# Designing a nanobody against a bacterial EVE domain-containing protein

The target, an EVE domain-containing protein: MNINKSYWLLKTEPNEYSWDNLTQETEAIWDGVRAPAAIKNIKQMKPGDLAFIYHTGKERNIIGIAEITSLPYLNPDNNELVFKLIALEKLPKAVTLKQIKESGMFVDWDLVRLPRLSVVPVDTKQWETILKWSKT

The starting nanobody, numbered sequentially along its chain: EVQLQESGGGLVQAGGSLRLSCAASGRTFIIPVVGWFRQAPGKEREFVAEIWLVLGDTYYADSVKGRFTISRDNAKNTVYLQMNSLKPEDTAVYYCAAGSEASLRYGYWGQGTQVTVSS

The two are predicted to dock like this:
Amino acid sequence: MNINKSYWLLKTEPNEYSWDNLTQETEAIWDGVRAPAAIKNIKQMKPGDLAFIYHTGKERNIIGIAEITSLPYLNPDNNELVFKLIALEKLPKAVTLKQIKESGMFVDWDLVRLPRLSVVPVDTKQWETILKWSKT
Amino acid sequence: EVQLQESGGGLVQAGGSLRLSCAASGRTFIIPVVGWFRQAPGKEREFVAEIWLVLGDTYYADSVKGRFTISRDNAKNTVYLQMNSLKPEDTAVYYCAAGSEASLRYGYWGQGTQVTVSS
């Protein structure tokens, strides 16, 4: 296998920037991430990586899948670390934080352990489990 | 792109067994799920079985439960369908199909292999 791909989860407040907003753009820039732990994660991203889009606030669910389309770079307007992505597919059934927590399968996952982390690594078992749950 | 190739079809007597193979090649992404489907002449293609490749979970159509077993050999990039206690109504072209890590639809299909069960 020649796949060298990482998986991520990106948090966004849907009243500010939703999955629907992302789908309306040909290619979006993901910005507004300032916390050092999230910046460290962004620096590891590569084109072709995949990301879940997670709606925060009252929804607290995984809603869709996006593809990372650039290396991270500094926005020349404000020196913010940003990257580009495109929406790929909305999940048939959103996967809620409640479902994730109640399963007991994700206790060590940073989505659960670090509720303020907005850019979260996902391993292959976590990725496939969420995909499977979204189908059923 | 992903290419899927079925093998192992043929003619078998009712009550007999066959083992189908689905070999994947040319992959540029991780395949999370492989399924088997079948289509008899004049009928719609129907789901037979699927396996989730990282998790190992399996699911079967009611019509084949207890008779068919789906399994995987990840080192060989191959999925198997063991078909036991075959019946004439199992006669069909059998297709393997794959989803992608970013799509839940089966978007990649093999060319099919004929299974004929005579009584």

All structures and binding outcomes here came from computation, not experiment.

## The three binding loops

Trial 1 changed the binder's I to S at position 30, L to D at position 55 and E to F at position 101. It gave a far poorer predicted binder than the starting baseline, with no reliable pose. I30 had packed on target I3 and Y7, L55 on target E128 and K132, and E101 had formed a salt bridge with target K5. Any of the three changes could have been costly.

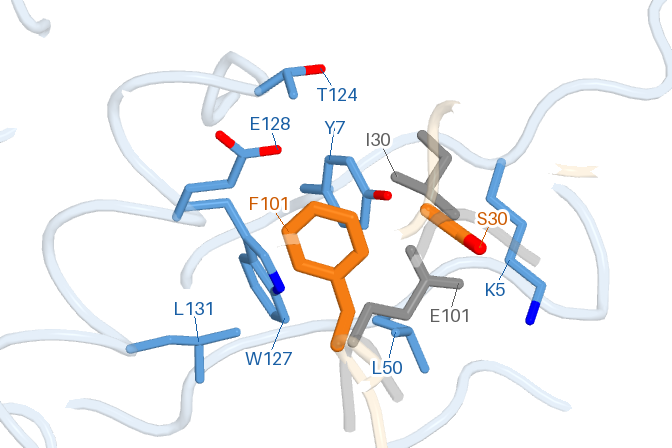
E to F at position 101 and I to S at position 30, with old side chains gray, new ones orange and target residues, including K5, Y7 and W127, blue. Only one of the repeated predictions is pictured each time, with dashes for its possible hydrogen bonds; the text goes by what most predictions agree on, which may be fewer bonds.

Trial 2 combined F to T at position 29, L to W at position 55, L to I at position 104 and Y to R at position 106. The modelled interaction became much weaker, and the pose uncertain. F29 and Y106 had only grazed the target, whereas L55 had packed against it and L104 had rested on target P92, L131, S134 and K135. Reshaping either leucine may have spoiled the fit.

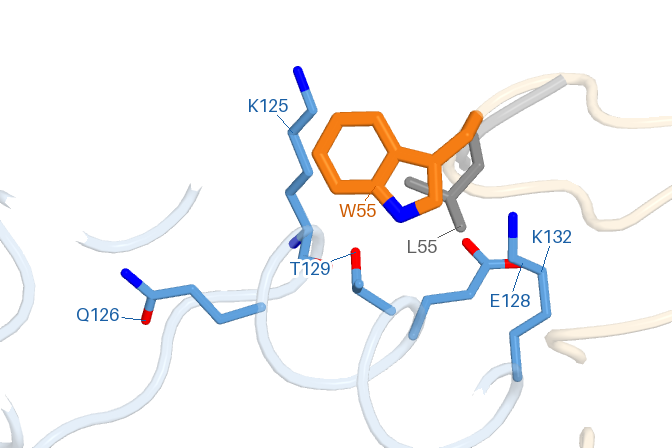
L to W at position 55, laid onto the baseline pose beside target K125, E128 and K132.

Trial 3, F to W at position 29, was inferior by the score. F29 had merely brushed target I3 and K5, and the variant could not be placed reliably, so the contacts left this result unexplained.

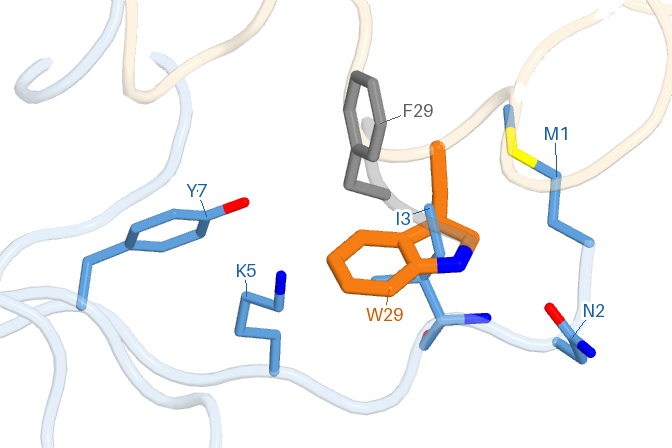
F to W at position 29, overlaid on the baseline pose near target I3 and K5.

Trial 4 changed V to R at position 54, E to F at position 101 and Y to W at position 106. This variant was expected to be a far weaker binder and had no dependable pose. V54 had packed on target K125 and E128. Arginine might have been repelled by that lysine, while phenylalanine could not supply E101's salt bridge.

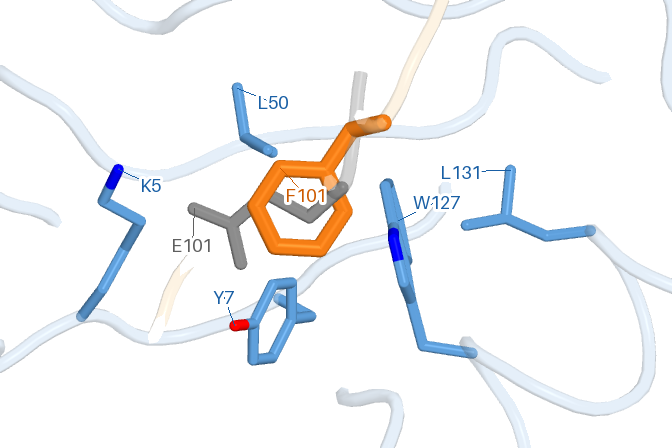
E to F at position 101, laid onto the baseline pose near target K5, Y7 and L50.

In trial 5, W to N at position 52 made the modelled interaction much weaker. W52, in CDR2, had spanned target E128, L131, K132 and K135. A broad ring can cover both a leucine and the hydrocarbon stems of charged residues. Small, polar asparagine probably could not, and no convincing pose remained.

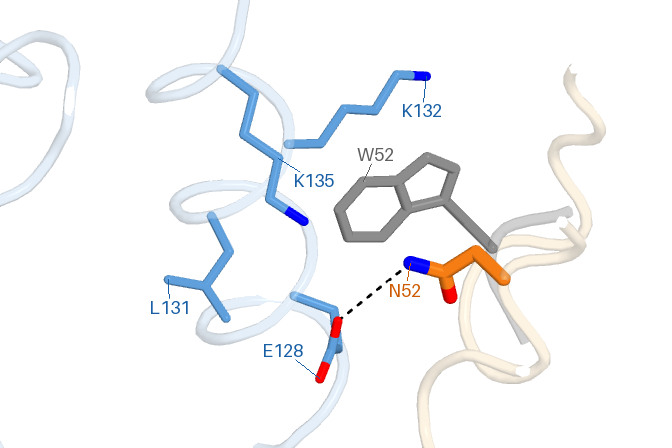
W to N at position 52, beside target E128, L131, K132 and K135.

## CDR3 and the target's strands

Trial 6, A to Y at position 102, produced a better predicted binder and became the baseline. Alanine had hardly reached target L50, I65, L88 and E89, whereas tyrosine packed on I65 and L88, apparently covering a hydrophobic patch. Elsewhere, binder R105 gained a salt bridge with target E89, and V54 lost its packing on target K125.

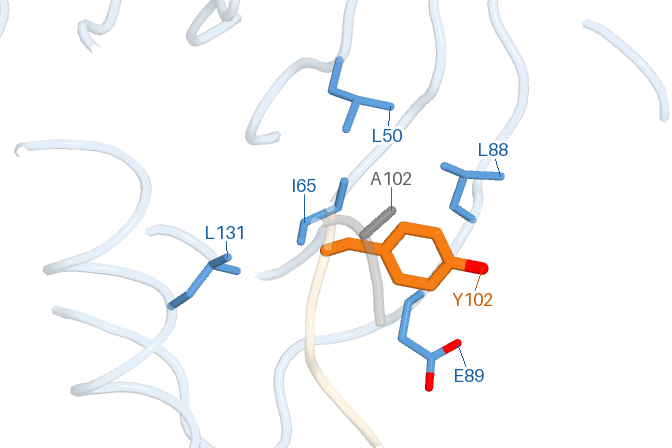
A to Y at position 102, near target L50, I65 and L88.

Trial 7 changed E to F at position 101 alone and was far inferior by the score. E101 had packed on target K5 and L50, paired with K5's charge and made a backbone hydrogen bond to target W127. The variant had no reliable pose, suggesting that a bulky, neutral ring could not replace the acid.

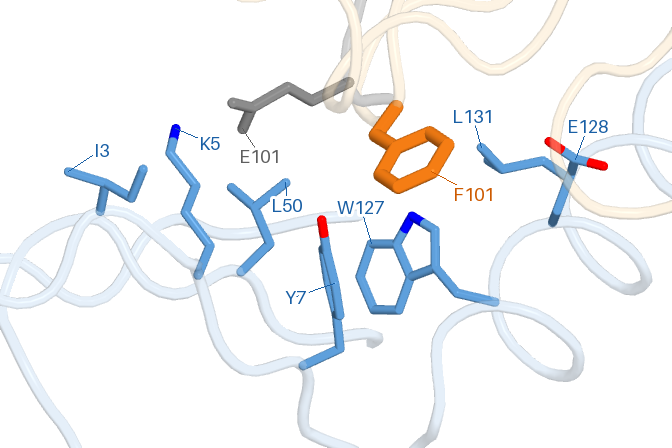
E to F at position 101, among target K5, Y7, L50 and W127.

## Around the target's C-terminal helix

Trial 8 paired V to L at position 54 with S to I at position 103, giving a much poorer predicted binder of uncertain placement. V54 had met target E128 through packing and a backbone hydrogen bond, while S103 had no lasting contact. The longer leucine may have displaced CDR2, although neither change was isolated here.

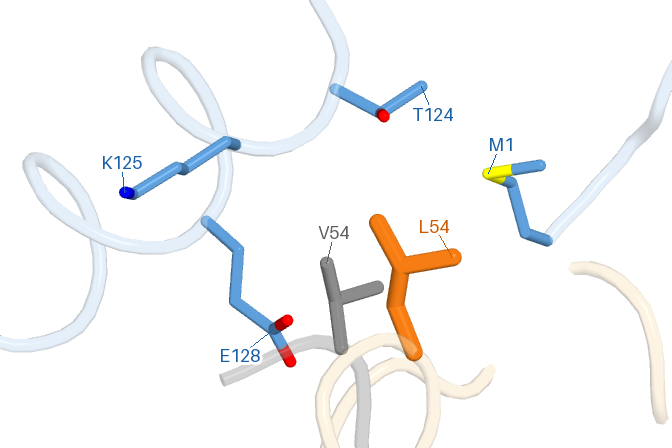
V to L at position 54, near target T124, K125 and E128.

Trial 9 changed P to G at position 32, G to Q at position 99 and G to N at position 107. The modelled interaction grew stronger, and all three entered the baseline. Where P32 had packed on target E128, G32 made a backbone hydrogen bond to it, plausibly because glycine has the amide hydrogen that proline lacks. Position 99 gained a hydrogen bond to target K135, while position 107 still made no steady contact. V54 also gained packing on target T124 and K125. No single change could be credited.

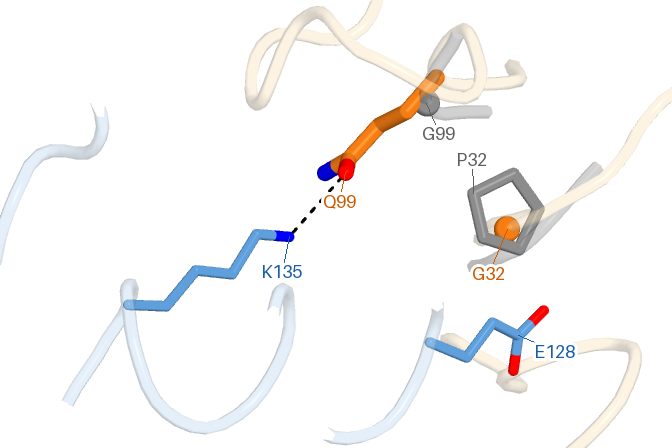
P to G at position 32 and G to Q at position 99, with target E128 and K135.

Trial 10, L to G at position 53, was expected to be a weaker binder. Leucine had only skimmed target E128, and glycine made a backbone hydrogen bond to it, so the contacts did not explain the loss. Perhaps leucine helped hold the loop's shape.

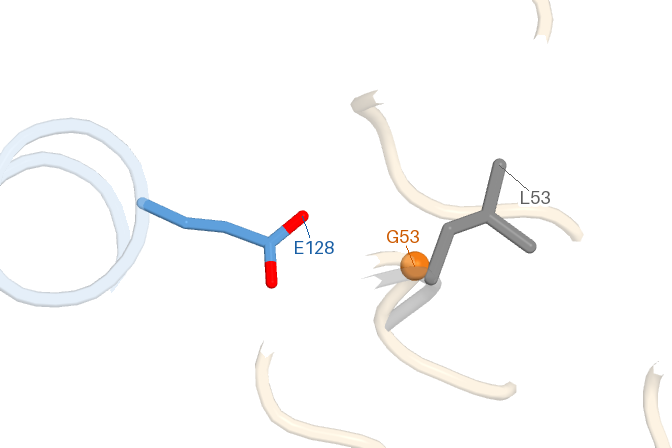
L to G at position 53, beside target E128.

Trial 11 combined L to G at position 53, V to R at position 54, D to L at position 57 and Y to V at position 102. It was far inferior by the score, with no trustworthy pose. Besides altering two residues facing target E128, it removed the acid paired with target K132 and the ring lying on target L50, I65 and L88. Several losses may have added up.

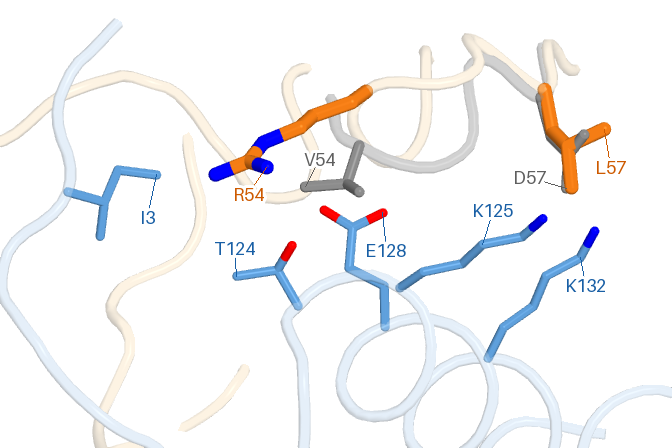
V to R at position 54 and D to L at position 57, overlaid on the baseline pose near target K125, E128 and K132.

## CDR3 between strand and helix

Trial 12 changed L to N at position 104 and R to S at position 105. It was superior by the score and became the baseline. L104 had packed on target P92 and K135. N104 kept the P92 contact and hydrogen-bonded to target E89 and the backbone of target K90. S105 gave up arginine's salt bridge with E89, while binder S103 gained a backbone hydrogen bond to target K135. The new polar contacts may have outweighed the losses.

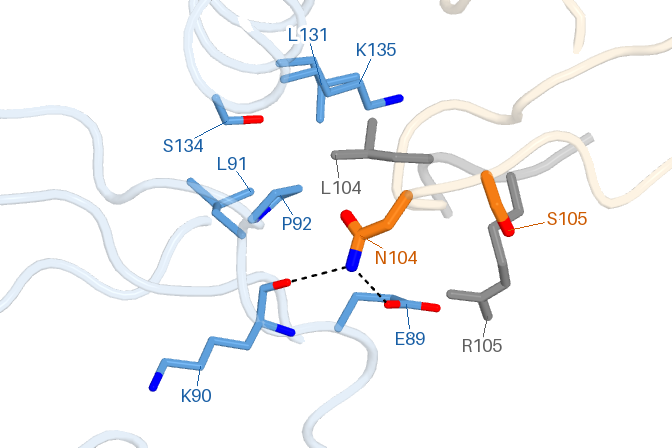
L to N at position 104 and R to S at position 105, near target E89, K90, P92 and K135.

Trial 13 changed Y to E at position 59, S to G at position 100, E to D at position 101 and S to K at position 105. The result was expected to be a stronger binder, and all four were carried forward. D101 preserved glutamate's salt bridge with target K5 and its hydrogen bonds to target Y7 and W127. E59 lost tyrosine's hydrogen bond and packing with target K132, G100 and K105 had no steady contacts, and N104 lost its bond to target K90. The contacts offered no clear reason for the gain.

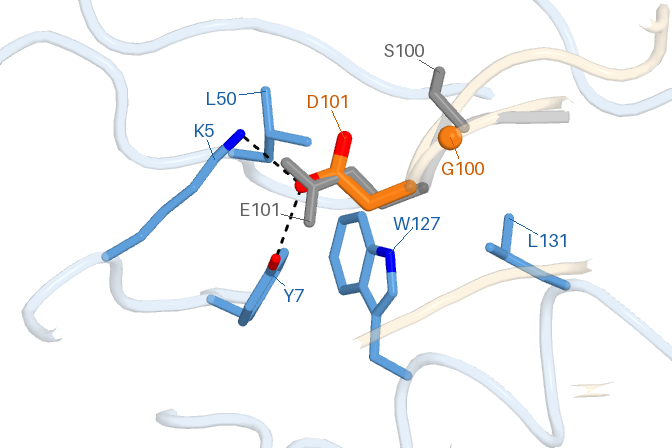
E to D at position 101 and S to G at position 100, with target K5, Y7, W127 and L131.

In trial 14, S to I at position 103 weakened the modelled interaction. Serine's backbone hydrogen bond to target K135 gave way to a glancing contact, perhaps because branched isoleucine shifted the loop.

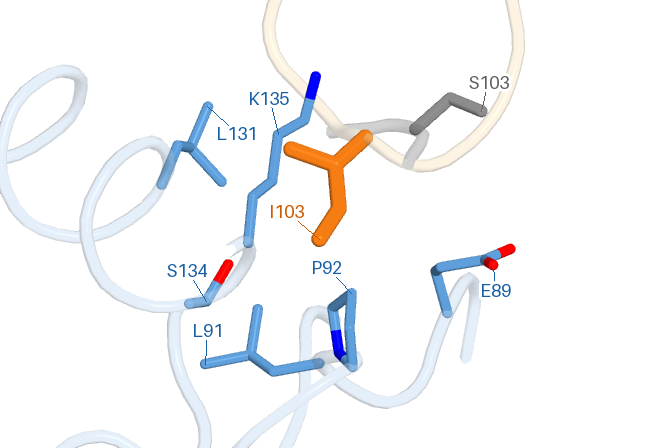
S to I at position 103, near target E89, P92 and K135.

Trial 15 paired L to A at position 53 with Y to M at position 102 and yielded a far poorer predicted binder. A53 retained the backbone bond to target E128, but M102 reached only target L88, where tyrosine had also covered L50 and I65. Binder I31 lost its packing on target W127, and S103 its bond to target K135. Reduced hydrophobic coverage was a plausible contributor.

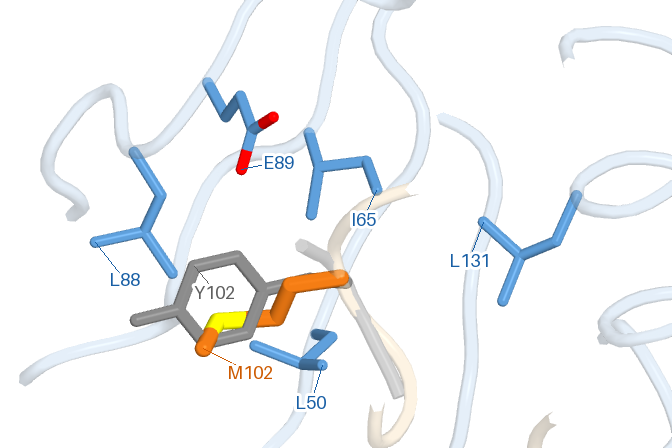
Y to M at position 102, beside target L50, I65 and L88.

Trial 16, Y to R at position 102, was far inferior by the score and could not be placed with confidence. A flexible, charged side chain probably suited target L50, I65 and L88 much less than tyrosine's ring had.

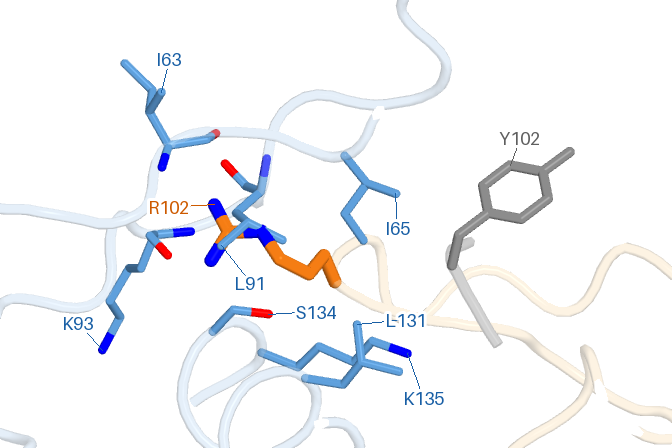
Y to R at position 102, laid onto the baseline pose near target I63, I65 and L131.

## CDR1 and its neighbors

Trial 17 changed I to F at position 31 and L to K at position 53, and the modelled interaction became far weaker. I31 had packed on target Y7, T124, W127 and E128, but F31 kept only Y7 and T124. K53 lost the backbone bond to target E128. Binder V54, D101 and N104 also lost contacts with target T124, L50 and E89, respectively, suggesting a shift across the whole interface.

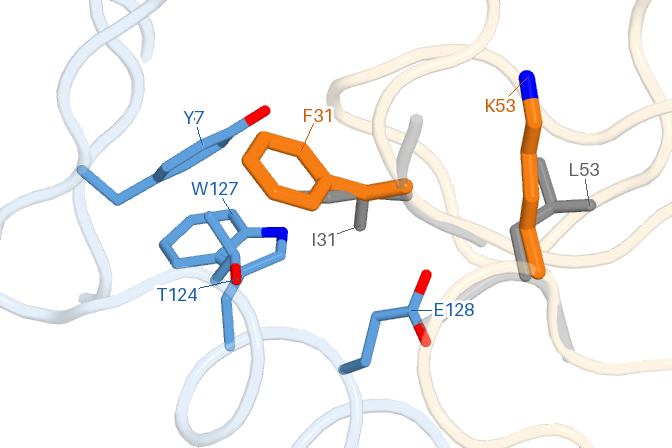
I to F at position 31 and L to K at position 53, with target Y7, T124, W127 and E128.

Trial 18, R to D at position 27, was expected to be a much weaker binder and lacked a reliable pose. R27 had only brushed target M1 and N2, too little contact to explain the cost of reversing its charge.

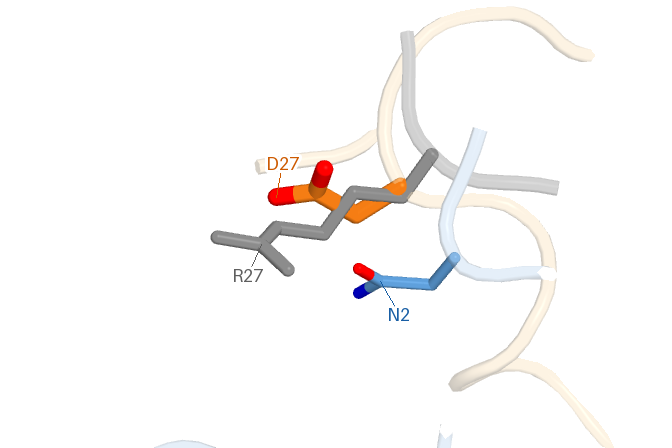
R to D at position 27, overlaid on the baseline pose beside target N2.

## The interface as a whole

The best design came from trial 13 and carried the changes from trials 6, 9 and 12, with position 105 changed again to K. It was a far better predicted binder than the start, with a confidently modelled interface.

Its sequence: EVQLQESGGGLVQAGGSLRLSCAASGRTFIIGVVGWFRQAPGKEREFVAEIWLVLGDTEYADSVKGRFTISRDNAKNTVYLQMNSLKPEDTAVYYCAAQGDYSNKYNYWGQGTQVTVSS

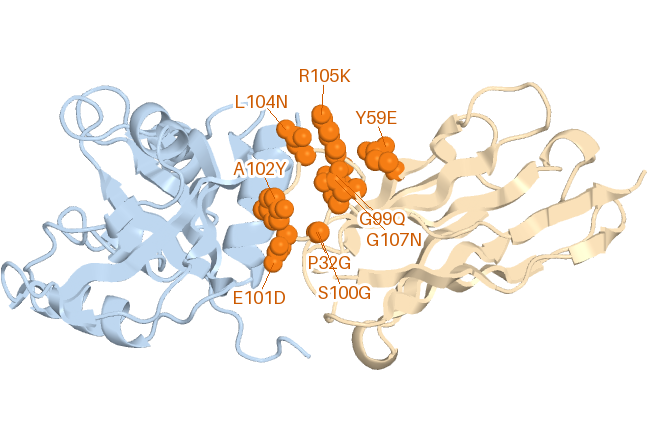
The final complex, with the target pale blue, the binder pale orange and side chains differing from the start as orange spheres.

Along the target's helix, the predictions favored a broad aromatic at binder position 52, aliphatic side chains at 31, 54 and 55, and an acid at 57 facing target K132. Backbone hydrogen bonds from binder G32 and positions 53 to 55 converged on target E128. In CDR3, they favored an acid at 101 for target K5 and Y7, and tyrosine at 102 over target L50, I65 and L88. Polar residues completed the site, with Q99 and the backbone of S103 meeting target K135, and N104 meeting target E89.

The predictions argued against a small polar residue at binder position 52, phenylalanine at 101, arginine at 102 and isoleucine at 103. They also favored keeping binder R27, F29 and L53, where single changes were costly even though direct contact had been slight.